# Reshaping a nanobody against a DUF4365 protein

A glutamine on one helix of the target sat where separate loops of a nanobody converged, hydrogen-bonded to the backbone of each. The target was a DUF4365 domain-containing protein from Actinomycetes, possibly just one domain of it. The structures and binding effects that follow, however reasonable, were computed and never measured.

Target sequence: MAADDYLLKSPDAGRMGKAAELLVAATCILQSRARINVSTSIIDDEGVDLVFHLREHAATLAVQVKARMSDGLVVKRQRFQANVRNSSFYPRRDLDMLFVYVDVTRGSIAQSWLVPSPDFEANTTVSAKGRRVFSASMSEGSHDKWSEYRLTEGELAPRVVQRLESGDL

Starting nanobody: QVQLQESGGGLVQAGGSLRLSCAASGSISSISIWTWYRQAPGKQREWVATMYSDGLQVYASSVEGRFTLSRDNAKNTVYLQMNSLKPEDTAVYYCNLLSPKRKYWGQGTQVTVSS

Residues are numbered sequentially along each chain, not by an antibody scheme. In the starting model, the binder's CDR1 and CDR3 loops met that glutamine, target Gln162. CDR2 lay against target Arg33, Arg35 and Glu165, while the framework reached target Glu140 and Glu155. Each variant carried one change to the binder and was compared with the reference, the best design up to that point.

## 1. Asp54 to Ser

Asp54, in CDR2, formed a salt bridge with target Arg35. The change to serine was predicted to be tolerated, and the reference stayed as it was. Ser54 hardly reached the arginine, and binder Tyr52 lost its packing on target Ser32. The salt bridge seemed dispensable in this setting.

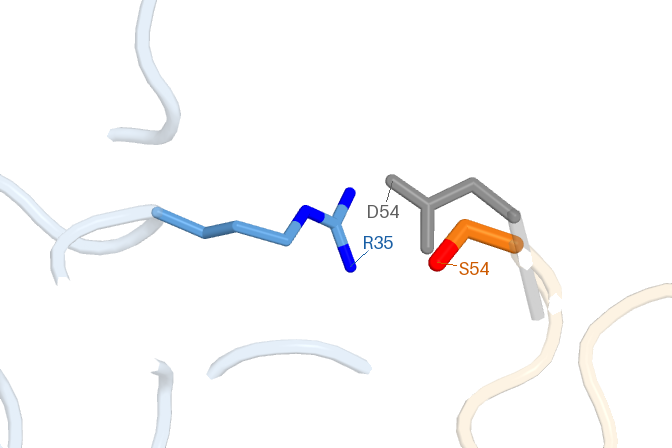
Asp54 to Ser beside target Arg35, with the old side chain gray, the new one orange and target residues blue. Only one of the repeated predictions is pictured each time, with dashes for its possible hydrogen bonds; the text follows the consensus of the predictions, so the two can differ.

## 2. Leu98 to Phe

Leu98, in CDR3, packed against target Pro158, Arg159 and Gln162, and its backbone hydrogen-bonded to Gln162. The calculation neither favored nor disfavored phenylalanine, so leucine remained. The ring lay on target Leu151, Glu155 and Arg159 and preserved the backbone bond, apparently exchanging one patch of packing for an equivalent one.

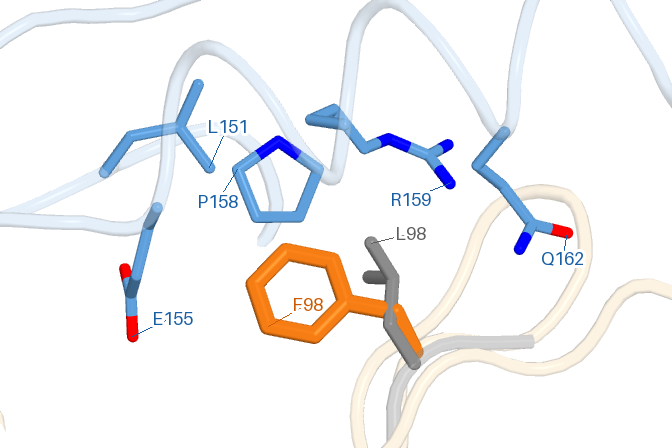
Leu98 to Phe among target Leu151, Glu155, Pro158, Arg159 and Gln162.

## 3. Asp54 to Glu

Asp54, the partner of target Arg35, was lengthened to glutamate. This change was predicted to be tolerated but was not kept. Glu54 maintained the salt bridge and packed on the arginine, yet also approached target Glu165. Repulsion between the acids may have offset the added contact.

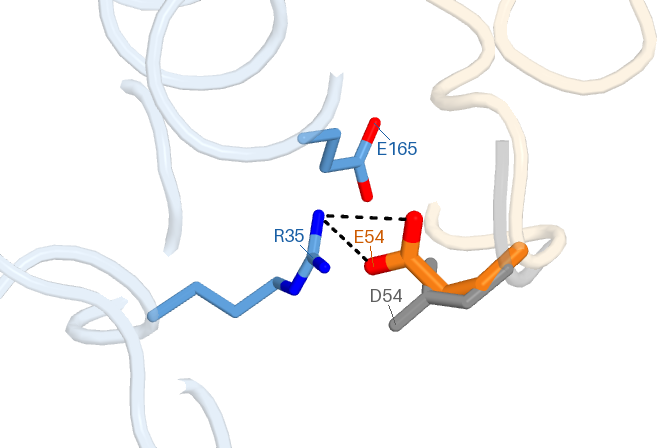
Asp54 to Glu with target Arg35 and Glu165.

## 4. Ile31 to Leu

In CDR1, Ile31 rested on target Gln162, Glu165 and Ser166, with a backbone hydrogen bond to Gln162. Leucine made no appreciable difference to the prediction, and isoleucine stayed. Leu31 gave up the packing on Gln162 but held the other contacts, suggesting that the exact branching mattered little.

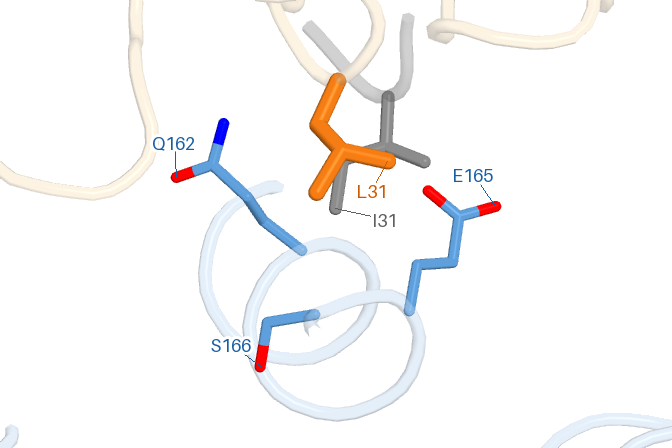
Ile31 to Leu against target Gln162, Glu165 and Ser166.

## 5. Asn96 to Lys

Asn96, at the base of CDR3, only grazed target Glu155. The change to lysine was predicted to be strongly advantageous, and this variant became the reference.

Lys96 packed against Glu155 and formed a salt bridge with it, while binder Lys103 gave up its own bridge to that residue. Binder Tyr37 gained a hydrogen bond to target Thr152 and Trp47 settled on target Glu153, although Leu98 left target Pro158 and Arg159. The gain probably came from placing a long, positive side chain by an acid that the short, neutral asparagine had left largely unused.

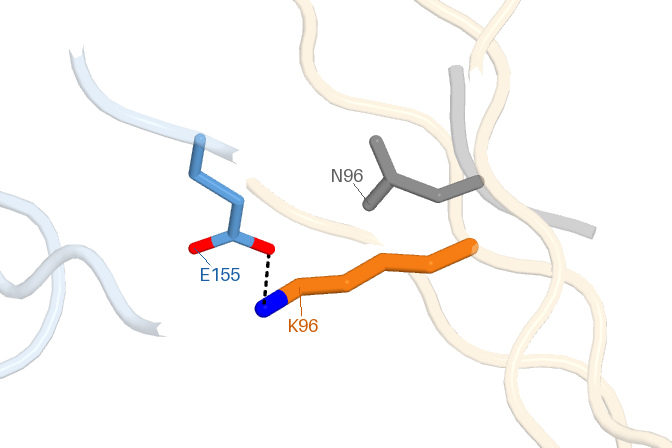
Asn96 to Lys beside target Glu155.

## 6. Ser32 to Tyr

The binder's Ser32, in CDR1, made only glancing contact with target Gln162. Tyrosine was heavily disfavored by the calculation and was discarded. The ring found no new partner, and neighboring Ile31 lost its packing on Gln162. Its bulk may have disturbed the loop, though the contacts alone hardly explain so large a penalty.

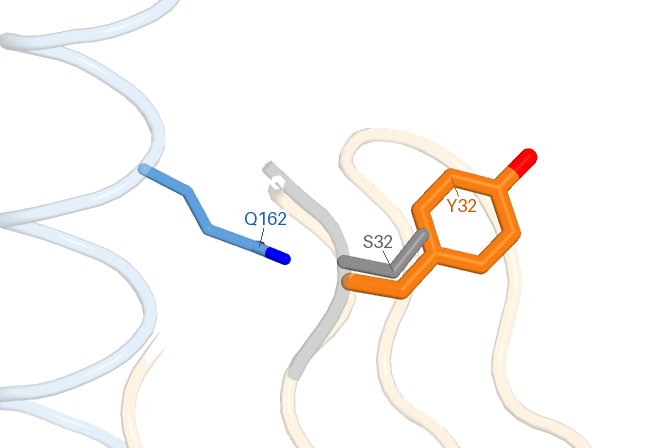
Ser32 to Tyr near target Gln162.

## 7. Lys103 to Gly

In the reference, Lys103 of CDR3 hydrogen-bonded to the backbone of target Ser147 and Arg150. It also packed on target Glu148 and bonded to it through its own backbone. Glycine was predicted to be severely damaging, so lysine stayed.

Gly103 made no lasting contact. Binder Tyr37 and Trp47 lost contacts with target Glu153, and new ones from Leu98 and Pro100 to target Arg159 did not compensate. The change probably both removed an anchor and loosened the loop.

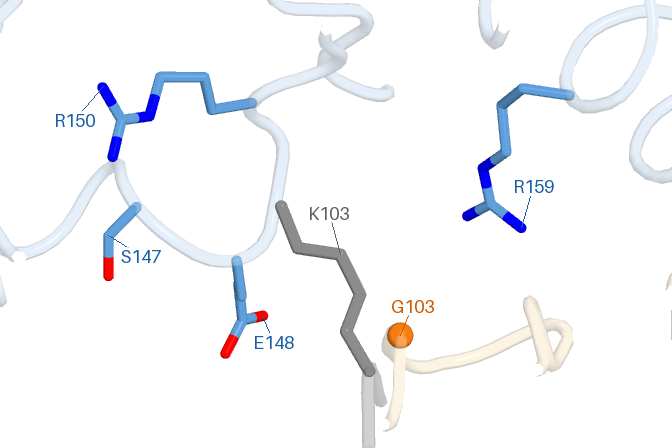
Lys103 to Gly with target Ser147, Glu148, Arg150 and Arg159.

## 8. Val58 to Ser

Val58, in CDR2, packed on target Arg33. Serine was predicted to be tolerated, without displacing the reference. It merely brushed target Gln31, and binder Tyr37 lost a hydrogen bond to the backbone of target Glu153. The valine's packing appeared to contribute little.

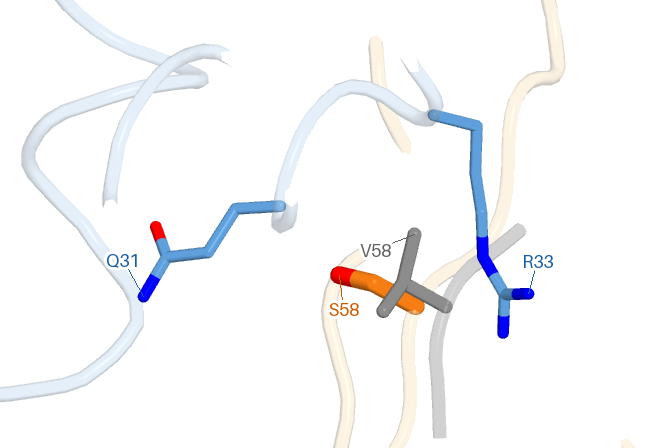
Val58 to Ser near target Gln31 and Arg33.

## 9. Asp54 to Ser, with Lys96 present

Asp54 still bridged to target Arg35 and now lay near target Glu165 as well. On this reference, the calculation disfavored serine, and the change was dropped. Ser54 offered the arginine a hydrogen bond in place of the salt bridge. Since the same change had been neutral in variant 1, the value of the charge seemed to depend on the rest of the interface.

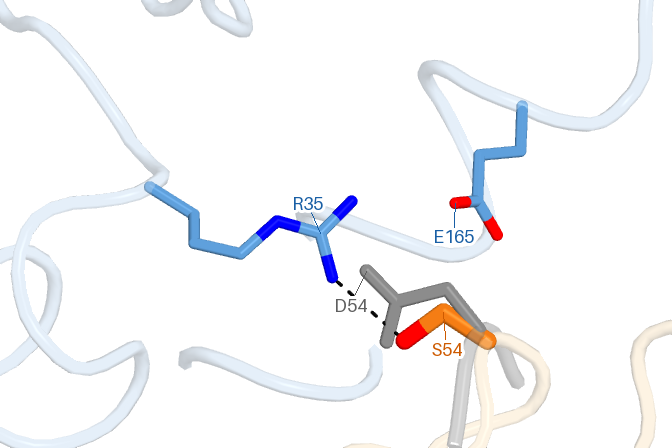
Asp54 to Ser with target Arg35 and Glu165.

## 10. Ser99 to Gly

Ser99, in CDR3, hydrogen-bonded to target Arg159 through its backbone. Glycine left the prediction essentially level and was not adopted. The bond survived, as might be expected of one needing no side chain. Elsewhere, binder Arg102 gained packing on target Glu148, and Tyr37 lost its bond to target Thr152.

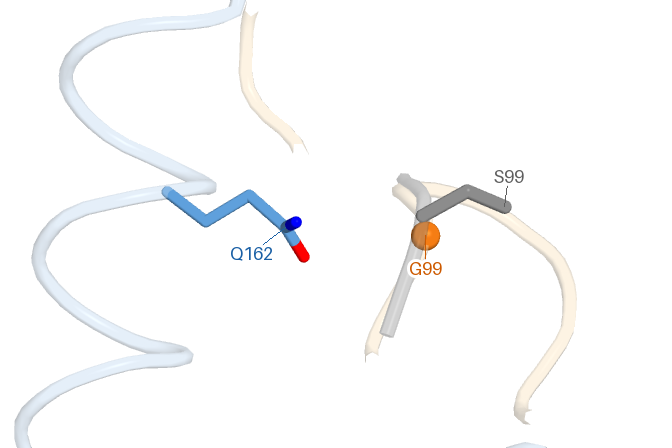
Ser99 to Gly near target Gln162.

## 11. Pro100 to Gln

Pro100, in CDR3, packed against target Gln162. The change to glutamine was predicted to be highly damaging and was rejected. Gln100 scarcely met that residue, and binder Ile31 lost its backbone bond and packing there, along with its contact with target Ser166. Despite some new packing elsewhere, the longer, polar side chain seemed to unsettle the meeting of CDR1 and CDR3.

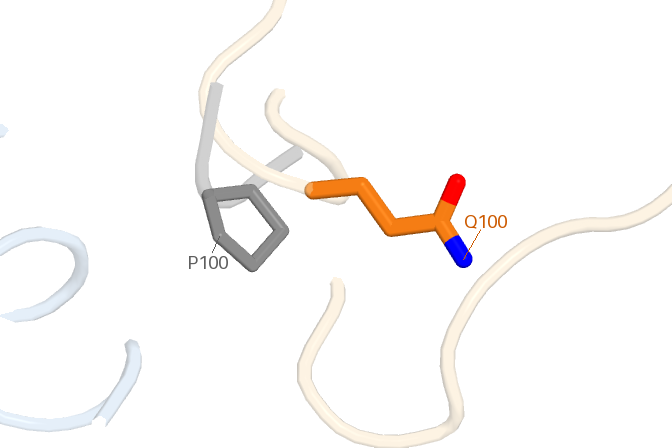
Pro100 to Gln, with the old binder laid onto the new pose and no target residue near enough to draw.

## 12. Pro100 to His

The same proline, resting on target Gln162, was changed to histidine. The calculation strongly disfavored this variant, and proline remained. His100 had no stable target contact, and binder Ile31 and Ile33 both let go of Gln162. The resemblance to variant 11 suggested that larger polar side chains fitted poorly here.

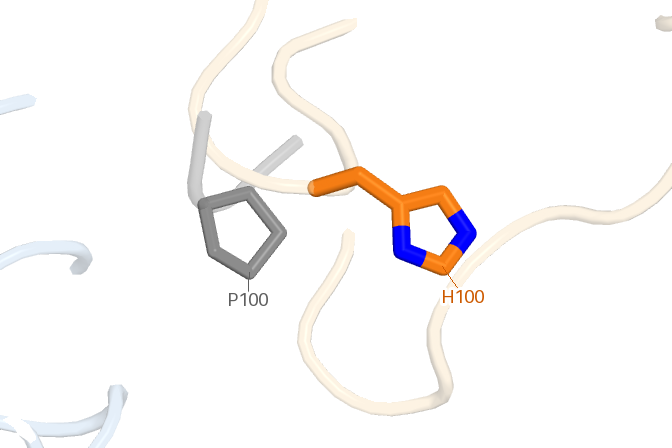
Pro100 to His, with the old binder laid onto the new pose and no target residue within drawing range.

## 13. Arg102 to Asn

Arg102, in CDR3, formed a salt bridge with target Glu148. Asparagine was predicted to be damaging, so arginine was retained. Asn102 made no persistent contact, and the backbone bond from binder Lys103 to Glu148 also disappeared. The arginine's reach and charge had probably helped hold this stretch against the target.

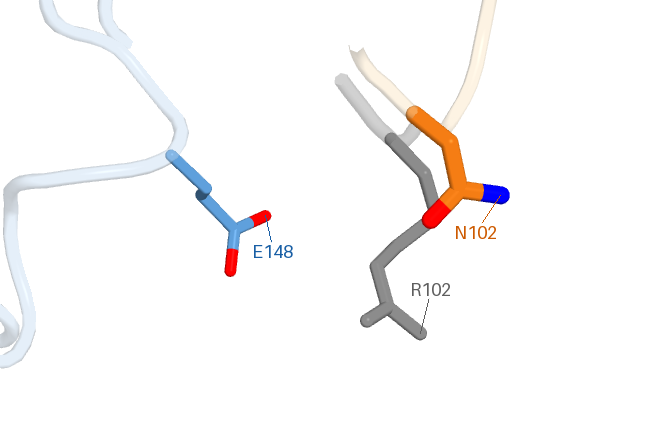
Arg102 to Asn beside target Glu148.

## 14. Leu98 to Met

By this stage, Leu98 packed on target Glu155 and still bonded to target Gln162 through its backbone. Methionine was favored by the calculation, and the variant became the reference.

Met98 kept those contacts and extended to target Leu151, although binder Tyr37 lost its bond to the backbone of target Glu153. Phenylalanine had also reached Leu151 without benefit, so that contact was not the whole explanation. Methionine's flexibility, or the presence of Lys96, may have allowed a better fit.

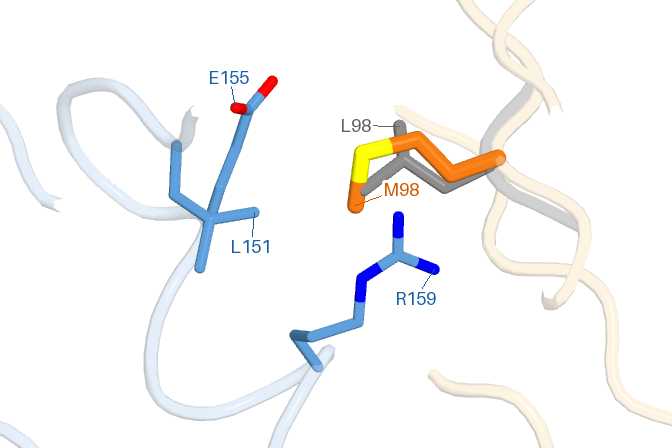
Leu98 to Met among target Leu151, Glu155 and Arg159.

## 15. Tyr52 to Arg

Tyr52, in CDR2, hydrogen-bonded to the backbone of target Gln31 and packed on target Ser32, Ala157, Pro158 and Val161. The change to arginine was predicted to be advantageous and was carried forward in a new reference.

Arg52 still lay on Pro158 and Val161 and added a salt bridge to target Glu165, though it came near the like charge of target Arg35. Binder Thr35 gained a hydrogen bond to target Glu155 as Tyr37 lost one. Binder Ser53 lost its bond to Glu165, and Arg45 its bridge to target Glu140. Arginine probably suited the position because its aliphatic stem could cover a nonpolar patch while its tip reached an acid.

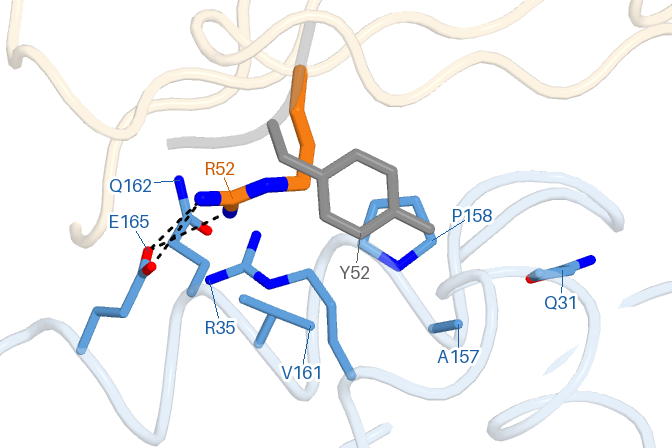
Tyr52 to Arg with target Gln31, Arg35, Pro158, Val161 and Glu165.

## 16. Asp54 to Glu, with Arg52 present

Asp54 remained paired with target Arg35 and close to target Glu165. Here glutamate was predicted to be severely damaging, and aspartate stayed. The variant gave no reliable binding arrangement, so its contacts could not be read. Because glutamate had been tolerated in variant 3, one possibility was that Arg52 now left less room for a longer acid.

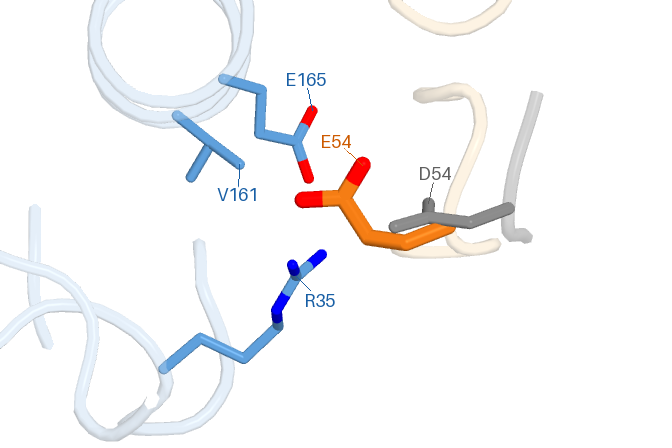
Asp54 to Glu, laid onto the earlier design's pose, with target Arg35, Val161 and Glu165.

## 17. Ile33 to Val

Ile33, in CDR1, packed along the target helix on Pro158, Arg159 and Gln162. Valine was strongly disfavored by the calculation and was set aside. The complex could not be modelled with confidence, leaving the cause uncertain. Losing even one methylene group may have left a gap in closely fitted packing.

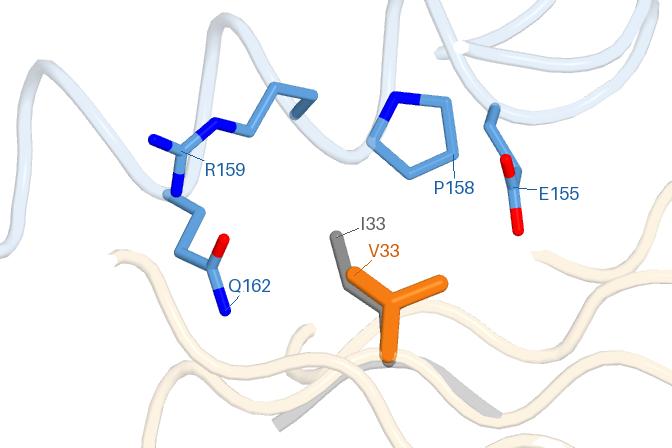
Ile33 to Val, laid onto the earlier design's pose, with target Glu155, Pro158, Arg159 and Gln162.

## 18. Pro100 to Val

Pro100 packed on target Gln162, and its backbone now hydrogen-bonded to target Arg159. Valine was predicted to be tolerated, leaving the reference unchanged. Val100 kept both contacts and added packing on target Ser166. Set beside glutamine and histidine, this suggested that a compact, nonpolar side chain mattered more than the proline ring itself, although those variants had a different reference.

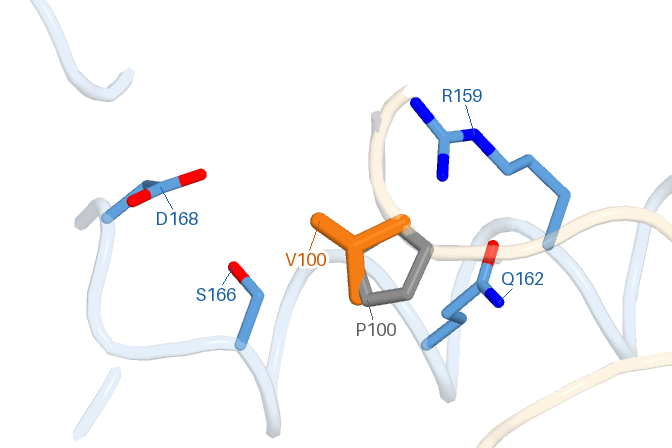
Pro100 to Val with target Arg159, Gln162, Ser166 and Asp168.

## What the predictions favor against this target

The best design was variant 15, combining Asn96 to Lys, Leu98 to Met and Tyr52 to Arg. It was strongly favored over the starting nanobody, and its interface was modelled with confidence.

Best design: QVQLQESGGGLVQAGGSLRLSCAASGSISSISIWTWYRQAPGKQREWVATMRSDGLQVYASSVEGRFTLSRDNAKNTVYLQMNSLKPEDTAVYYCKLMSPKRKYWGQGTQVTVSS

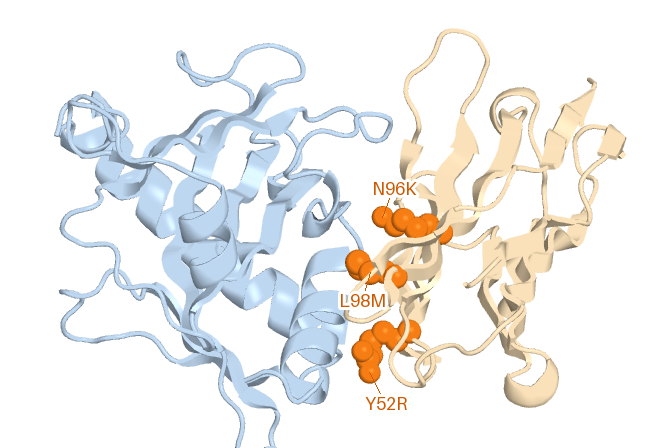
The whole complex, with the target pale blue, the binder pale orange and side chains that differ from the start as orange spheres.

The predictions favored long, positive side chains facing the target's acids. Binder Lys96 brought the largest gain and ended up bridging target Glu140 and Glu155, while Arg52 paired with target Glu165. Lys103 and Arg102 were both worth keeping near target Glu148, although Arg102 had no steady contact in the best design. Opposite target Arg35, the short acid Asp54 was the safest choice.

Along the target helix from Glu155 to Ser166, the calculation favored well-fitted nonpolar groups: isoleucine or leucine at binder position 31, isoleucine at 33, methionine at 98, and proline or valine at 100. The backbones of residues 31 and 98 held target Gln162. Binder positions 58 and 99 accepted smaller residues.

The predictions argued against a bulky ring at binder position 32, a shorter side chain at 33, larger polar residues at 100, and removal of the basic side chains at 102 and 103. They also cautioned against serine or glutamate at 54, where changes tolerated in the starting design became damaging once the interface had shifted.